# Mutating a minibinder against an HTH domain-containing protein

The target is an HTH domain-containing protein from Eubacteriales.

Target sequence: MSAAERRKAVLAALCARRHDTYENLAQEFSVSTRTIQRDVEELMCSYPLKTVRGRYGGGVEVEEGFYLTRKTLTLKETELLRRLCAQLEKEDRKTIDGILSRFAPW

Starting minibinder: SELEMLIADYEEYERRAKKYLKEALKLIKELIKAVRSGASEEKIEDLVMRLANALSSLIFGTEMMPITAANIEDVKREIAEALGGHH

Predicted starting complex, target first:
Amino acid sequence: MSAAERRKAVLAALCARRHDTYENLAQEFSVSTRTIQRDVEELMCSYPLKTVRGRYGGGVEVEEGFYLTRKTLTLKETELLRRLCAQLEKEDRKTIDGILSRFAPW
Amino acid sequence: SELEMLIADYEEYERRAKKYLKEALKLIKELIKAVRSGASEEKIEDLVMRLANALSSLIFGTEMMPITAANIEDVKREIAEALGGHH
Repeated sequence: MSAAERRKAVLAALCARRHDTYENLAQEFSVSTRTIQRDVEELMCSYPLKTVRGRYGGGVEVEEGFYLTRKTLTLKETELLRRLCAQLEKEDRKTIDGILSRFAPW
Repeated sequence: SELEMLIADYEEYERRAKKYLKEALKLIKELIKAVRSGASEEKIEDLVMRLANALSSLIFGTEMMPITAANIEDVKREIAEALGGHH
């Protein structure tokens, strides 16, 4: 997993859970707490995250009311899109296949 | 009545499914055009996420129609049984 991919996954986890500790995130992504802290500092440039103090090394909280918009299709949506596109000309299907390689959930 | 409510629900799910099928097909055409014309990444992402939302709504409608149809048949059977009990 690249650093960019990991930072996106950290953001998604925080937005789903609303808060987490650096220790828990570091364990989840198999990196140091320092790496997670750096990821969070980078994300704070663009997203409303706040660091919080904690008894066990602190963590990160997502601002109330902020929710991440999705960036991928679900499996059902992907399958339906393929069915809707099945009768398209070869070049059009190739274009849709390219989109799926970028936005599908795998 | 319960039967009338279920029929209205079925018709609403059918209306939603038809609406979002049309929207999905329109967005597929727009997306293909945008990719081929070299549209910005932001435009392509916007079209993809709008398409995803239309697909999600279509899936919901098509999943609820058979469920609602089964409930309609159950209620119709109950009415028939009640009326048959007067004979």

Nothing here comes from a binding experiment; every structure and outcome is a prediction.

## Along the target's C-terminal helices

With Ile32→Tyr and Leu51→Phe, the binder's predicted hold on the target loosens sharply relative to the template (the best design so far, here the starting one). On binder helix 1, Ile32 rests against target Asp92 and Ile96, whereas Tyr32 turns toward Leu84, Cys85, Gln87 and Leu88. On helix 2, Phe51 spreads beyond target Leu81 to Leu80 and Leu84. The binder shifts, suggesting that two rings overfill this space.

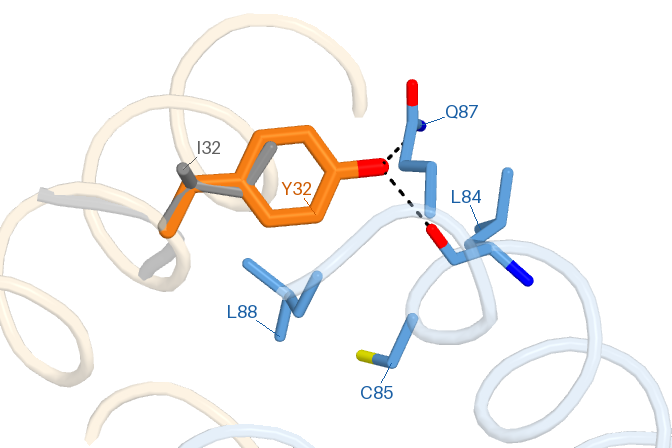
Ile32→Tyr, with the old side chain gray, the new one orange, and target Leu84, Cys85, Gln87 and Leu88 blue. Each close-up shows one of several predicted models, with close polar atoms joined by dashes; the description keeps to bonds found in a majority of the models.

Per the model, Arg36→Val with Glu41→Asp probably leaves recognition of the target intact. Val36 gives up the salt bridge to target Asp92 and only grazes Thr95, while Asp41 keeps the bridge to target Arg102. The Asp92 bridge looks dispensable, but nothing improves and the template stays.

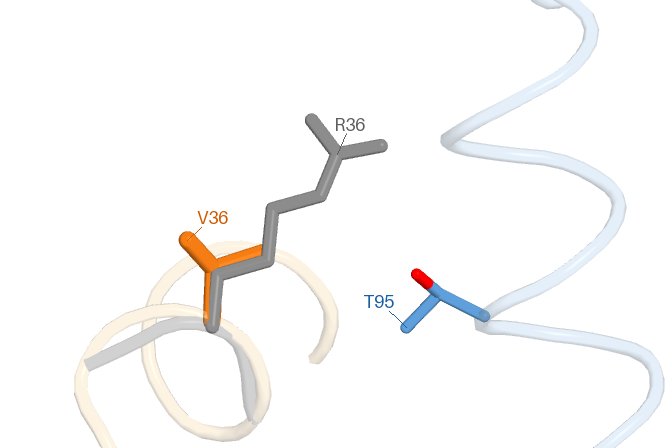
Arg36→Val beside target Thr95.

For the binder carrying Ile32→Met and Arg36→Trp, predicted association is disfavored relative to the template. Met32 keeps target Asp92 and Ile96 and adds Leu88, but Trp36 finds no lasting partner, and binder Val35 leaves target Ile99. Since the previous candidate tolerates losing Arg36, the missing salt bridge alone is an unlikely explanation.

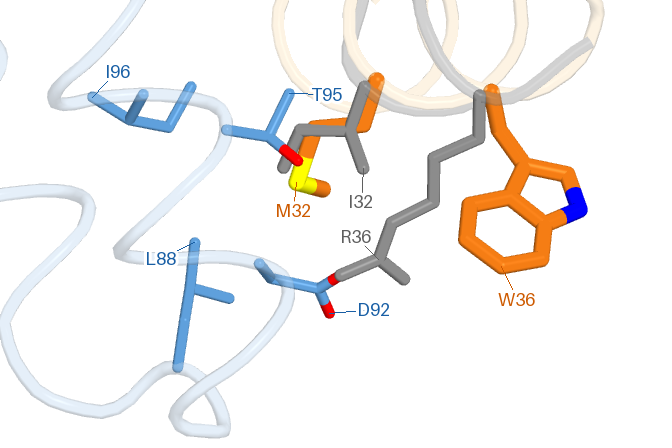
Ile32→Met and Arg36→Trp with target Leu88, Asp92, Thr95 and Ile96.

Once Thr62→Glu and Glu63→Asp are introduced on helix 2, the design is expected to bind neither more tightly nor more weakly. Position 62, previously unengaged, gains a salt bridge to target Arg83, and the shorter Asp63 still pairs with target Lys76. Charged groups must shed water to pair up, which may cancel the gain.

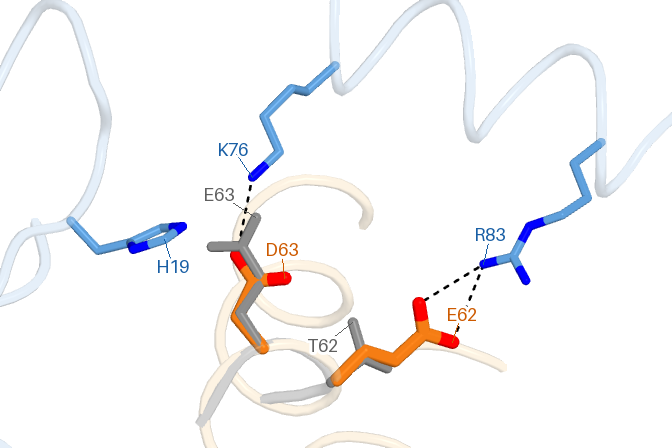
Thr62→Glu and Glu63→Asp with target His19, Lys76 and Arg83.

With Ile28→Trp and Asn53→Asp, the modelled hold loosens. Trp28 keeps isoleucine's contacts with target Leu81, Leu84 and Cys85 and adds Leu88 and Ile96. Asp53 turns a hydrogen bond with target Arg70 into a salt bridge. However, the binder moves, and its Leu31 and Val48 both leave target Ile99, perhaps levered off by the large ring.

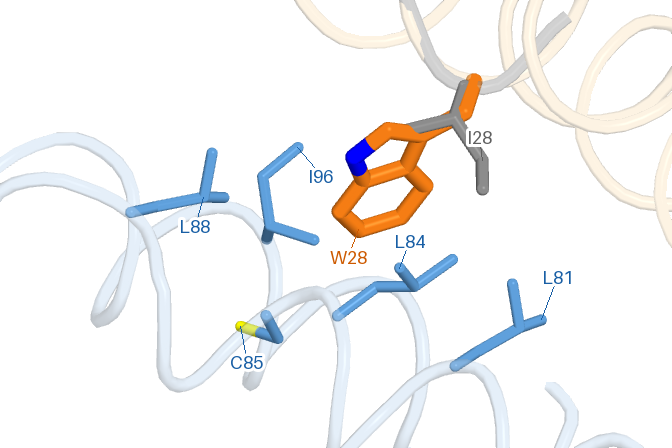
Ile28→Trp among target Leu81, Leu84, Cys85, Leu88 and Ile96.

Per the model, Asn53→Asp with Ile59→Tyr probably leaves recognition about where it is. Asp53 again pairs with target Arg70 and also touches Tyr67. Ile59 lies across target Lys76, Glu77 and Leu80; Tyr59 keeps only Lys76, hydrogen bonding to it as binder Glu63 loses its bridge there. Tolerance of Asp53 here points toward Trp28 as the previous candidate's problem.

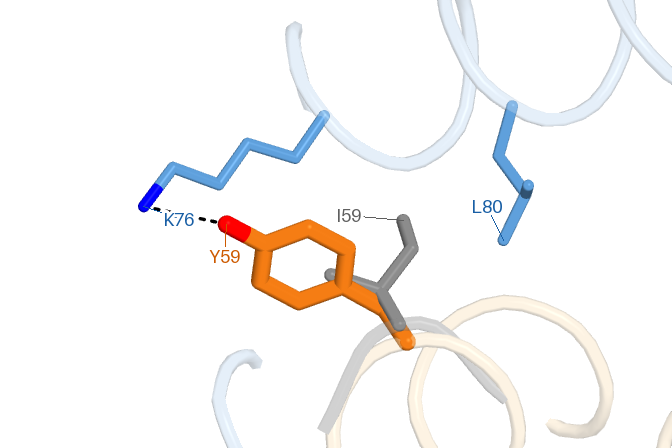
Ile59→Tyr with target Lys76 and Leu80.

For the binder carrying Ala24→Val and Ala52→Glu, computed association is less favorable than the template's. Position 24 only brushes target Leu84 either way. Ala52 sits against target Leu73 and makes a backbone hydrogen bond with Arg70. Glu52 loses that bond and brings its charge near target Glu77, so crowding and repulsion are plausible causes.

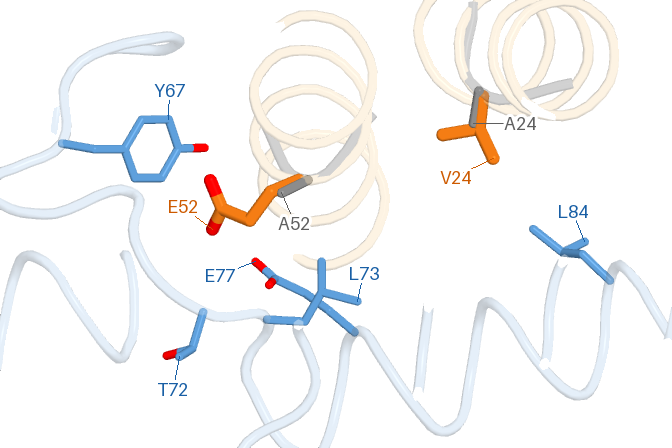
Ala24→Val and Ala52→Glu with target Tyr67, Thr72, Leu73, Glu77 and Leu84.

Once Ile44→Tyr and Leu55→Val are introduced, the design becomes a weaker binder in the prediction. Tyr44 settles against target Ile99, which isoleucine only skims, and Val55 adds target Leu81 to Glu77 and Leu80. Meanwhile, binder Ile28 loses target Leu81 and Leu84, and binder Val48 loses target Ile99. The new packing seems a poor trade for the old.

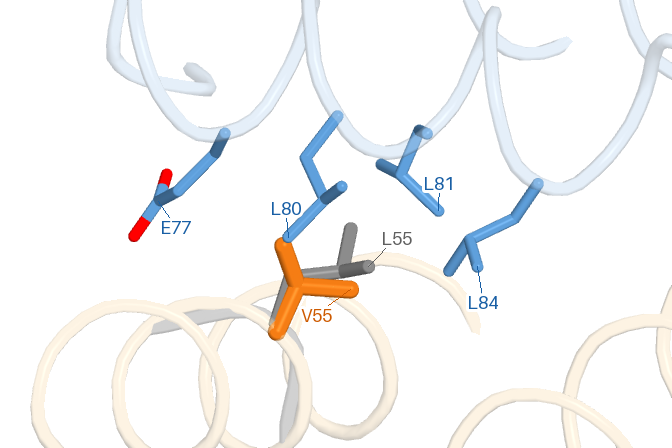
Leu55→Val with target Glu77, Leu80, Leu81 and Leu84.

With Ile32→Leu and Glu41→Lys, the predicted hold tightens, and this candidate becomes the template. Leu32 keeps target Asp92 and Ile96 and adds Thr95 without extra bulk, while Lys41 gives up the bridge to target Arg102. Farther away, binder Tyr13 and Arg15 engage target Glu61 and Glu64, respectively, although these contacts also appear in the neutral Tyr59 candidate. Leucine's shape may fit better, but neither mutation is tested alone.

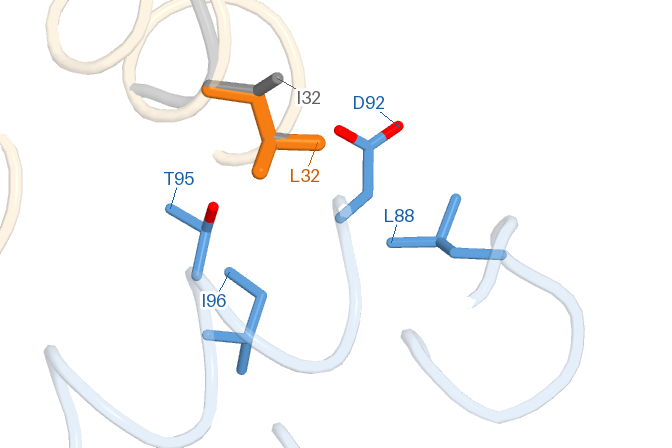
Ile32→Leu with target Leu88, Asp92, Thr95 and Ile96.

## Helix 2 and the target's loops

Per the model, Leu51→Ile with Asn53→Gly probably impairs recognition severely. Ile51 hardly reaches target Leu81, leucine's packing partner, and Gly53 loses both target Tyr67 and the hydrogen bond to Arg70. The contacts just gained by binder Tyr13 and Arg15 also vanish. Glycine tends to destabilize helices, which could add to the cost.

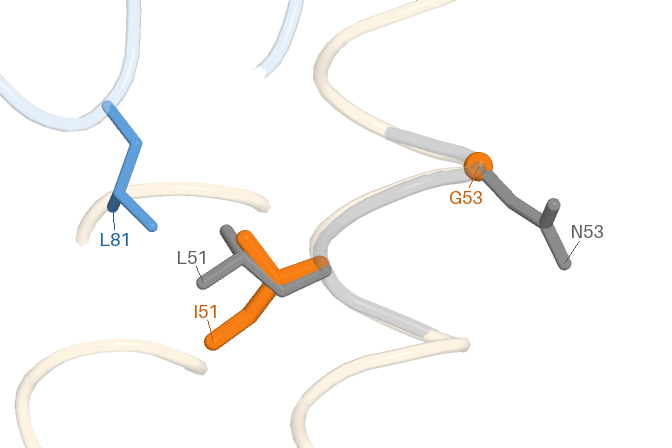
Leu51→Ile and Asn53→Gly with target Leu81.

For the binder carrying Phe60→Ser and Ala70→Trp, predicted association is favored over the template, and both mutations are carried forward. Ser60 stays against target Arg18 and replaces packing on His19 with a hydrogen bond. Trp70 reaches target Tyr56, where alanine has no stable contact. Binder Met5, Leu6 and Asp9 also engage target Arg53, while some contacts with Arg55 go. A small polar group at a polar patch and a ring against a ring both make sense, though their contributions cannot be separated.

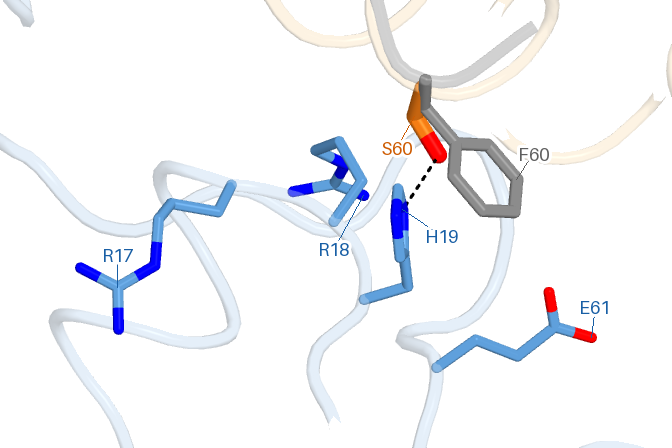
Phe60→Ser with target Arg17, Arg18, His19 and Glu61.

Once Asn53→Met and Met64→Phe are introduced, the design is predicted to be a much weaker binder. Met53 cannot donate or readily accept asparagine's hydrogen bonds, and it loses target Tyr67 and Arg70. Phe64 loses methionine's packing against target His19 and Val52, perhaps because a rigid ring adapts less well. The binder also repositions, shedding its contacts with target Arg53.

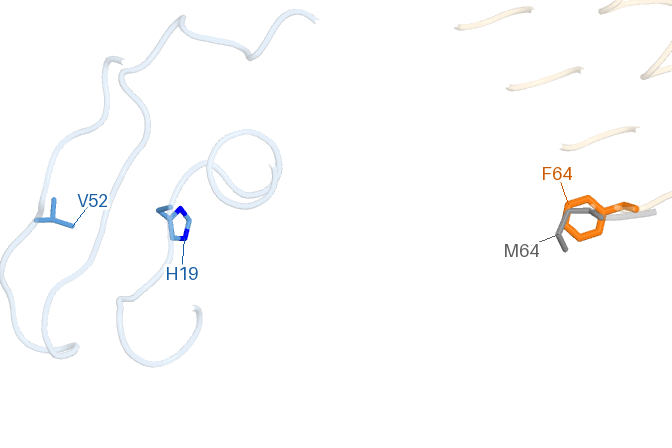
Met64→Phe with target His19 and Val52.

With Ser56→Gln and Asn71→Gln, the computed hold loosens. Ser56 simply rests on target Arg18; Gln56 adds a hydrogen bond to it and touches Ala16. Asn71 hydrogen bonds to the backbone of target Arg55 and Tyr56, whereas Gln71 merely leans on Arg55. Backbone bonds demand precise geometry, so one extra methylene may be too much.

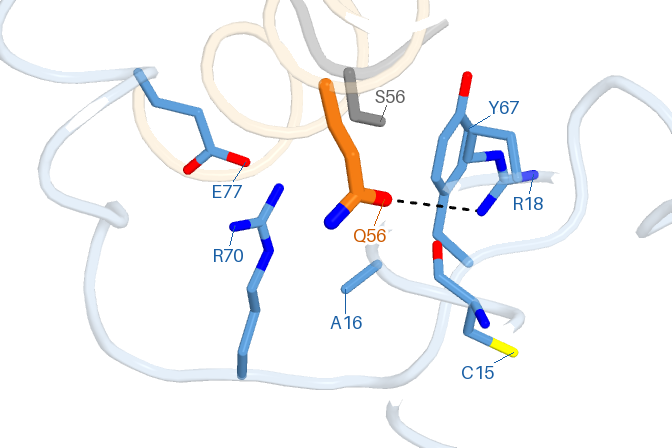
Ser56→Gln with nearby target residues, including Ala16, Arg18 and Glu77.

## Contacts across both binder helices

Per the model, Lys19→Tyr with Met49→Tyr probably impairs recognition. Tyr19 forfeits the salt bridge to target Glu64 and finds no replacement. Tyr49 retains target Arg70, Lys71 and Phe103 and hydrogen bonds to the Lys71 backbone, but loses Thr72. The new bond apparently fails to cover these losses.

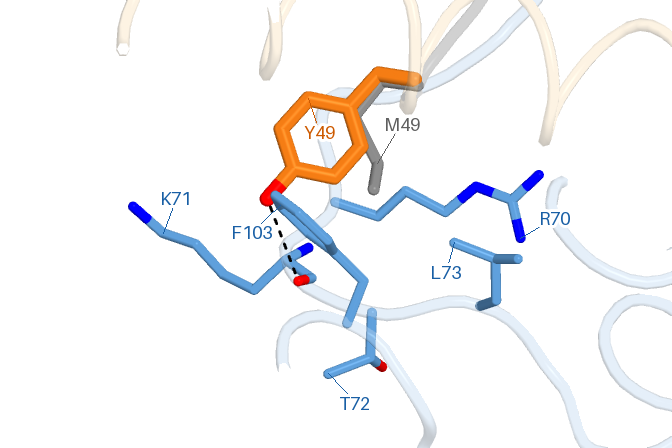
Met49→Tyr with target Arg70, Lys71, Thr72, Leu73 and Phe103.

For the binder carrying Arg15→Gln and Leu32→His, modelled association is disfavored relative to the template. Neutral Gln15 loses the bridge to target Glu64. His32 hydrogen bonds to target Asp92 and Thr95 but abandons Ile96, and binder Arg36 loses its bridge to target Asp92. Either the missing charge or the lost hydrophobic packing could be responsible.

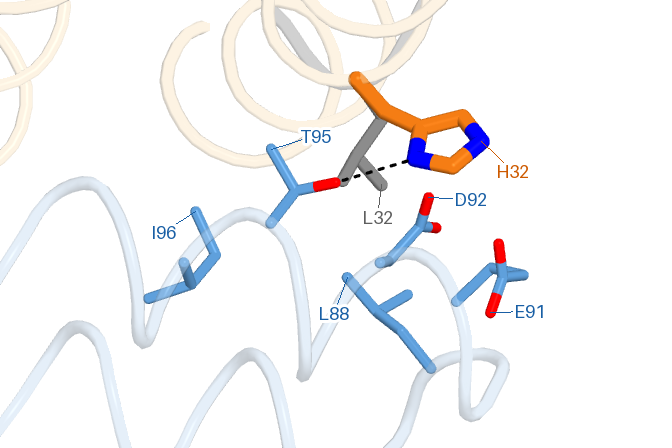
Leu32→His with target Leu88, Glu91, Asp92, Thr95 and Ile96.

Once Lys19→Arg and Ser56→Glu are introduced, expected binding becomes far weaker. Arg19 preserves the bridge to target Glu64, though binder Arg15 loses its own. Glu56 reaches beyond target Arg18 to Ala16, Arg17 and Thr74, but lands beside Glu77, and binder Ala52 comes off target Leu73. As with binder Glu52, repulsion from target Glu77 is a likely contributor.

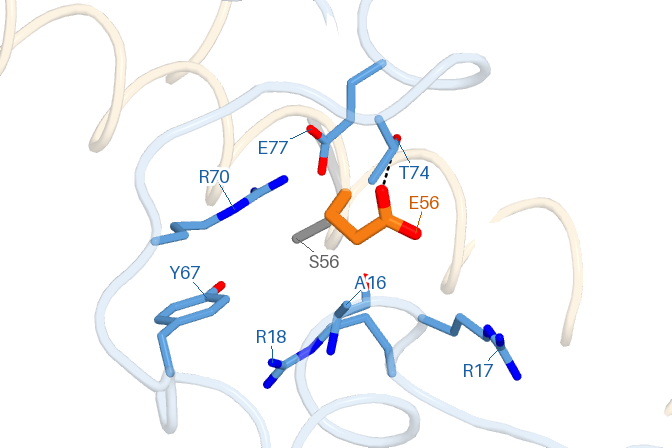
Ser56→Glu with target residues including Ala16, Arg17, Arg18, Thr74 and Glu77.

With Met5→Asn and Ser56→Gln, the predicted hold slackens. Asn5 keeps methionine's contact with target Arg53 and adds a hydrogen bond, while Gln56 hydrogen bonds to target Arg18 and Glu77. Yet binder Leu6 leaves target Arg53, and binder Asn71 loses target Gly54 and its bond to the Arg55 backbone. Every candidate that enlarges Ser56 fares worse, suggesting limited room, though each carries a second mutation.

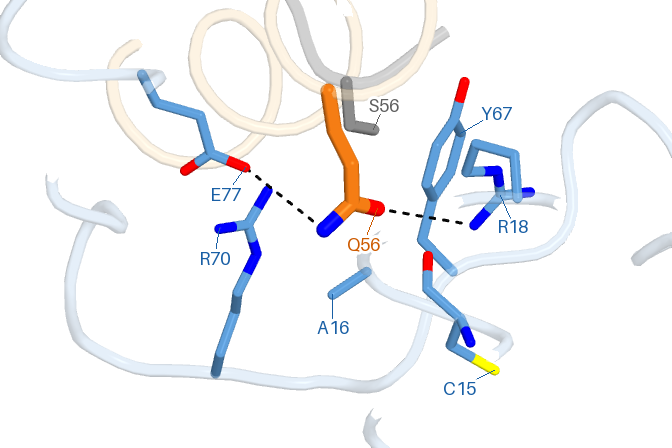
Ser56→Gln with target residues including Ala16, Arg18 and Glu77.

Per the model, Leu6→Met with Leu51→Phe probably impairs recognition greatly. In the template, Leu6 touches target Arg53 and Leu51 touches target Leu81. This candidate cannot be placed reliably on the target, so no new contacts explain the result. Phe51 is suspect because it also appears in the first candidate's steep drop.

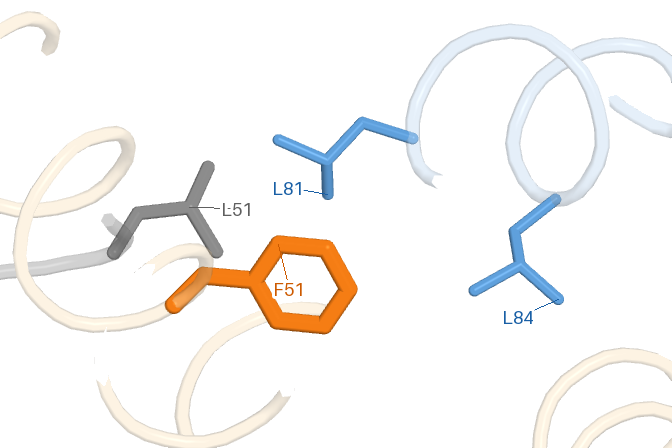
Leu51→Phe with target Leu81 and Leu84.

## The whole interface

The best design overall carries Ile32→Leu, Glu41→Lys, Phe60→Ser and Ala70→Trp. It is predicted to bind better than the starting design, with a confidently modelled interface.

Final sequence: SELEMLIADYEEYERRAKKYLKEALKLIKELLKAVRSGASKEKIEDLVMRLANALSSLISGTEMMPITAWNIEDVKREIAEALGGHH

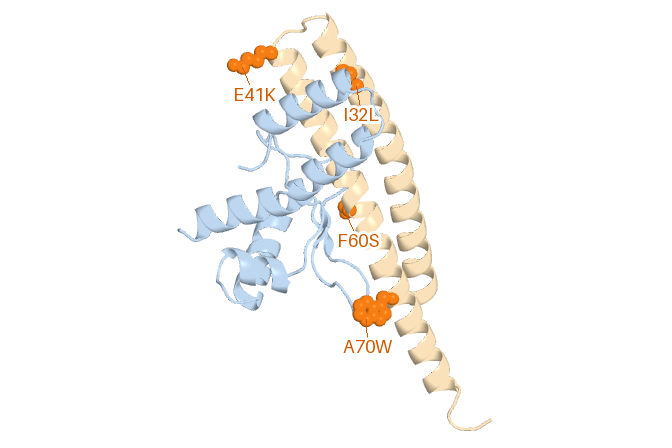
The final complex, with the target pale blue, the binder pale orange and side chains that differ from the start as orange spheres.

The predictions favor moderately sized aliphatic side chains against the target's C-terminal helices. Binder Ile28, Leu31, Leu32, Val48, Leu51 and Leu55 cover a surface that includes target Leu80, Leu81, Leu84, Ile96, Ile99 and Phe103.

Along binder helix 2, they favor small residues at 52 and 56, a polar partner for target Arg70 at 53, and flexible methionines at 49 and 64. Binder Ser60 and Trp70, introduced together, suit target His19 and Tyr56, while binder Asn71 fits the backbone of target Arg55 and Tyr56. On helix 1, the favored design keeps positive charges at 15 and 19 facing target Glu64.

Because all mutations come in pairs, the warnings are inferences. The predictions argue against aromatic rings at binder positions 28, 32 and 51, acids at 52 or 56 near target Glu77, and losing the polar contact at 53. They generally favor preserving existing packing over adding a contact that displaces it.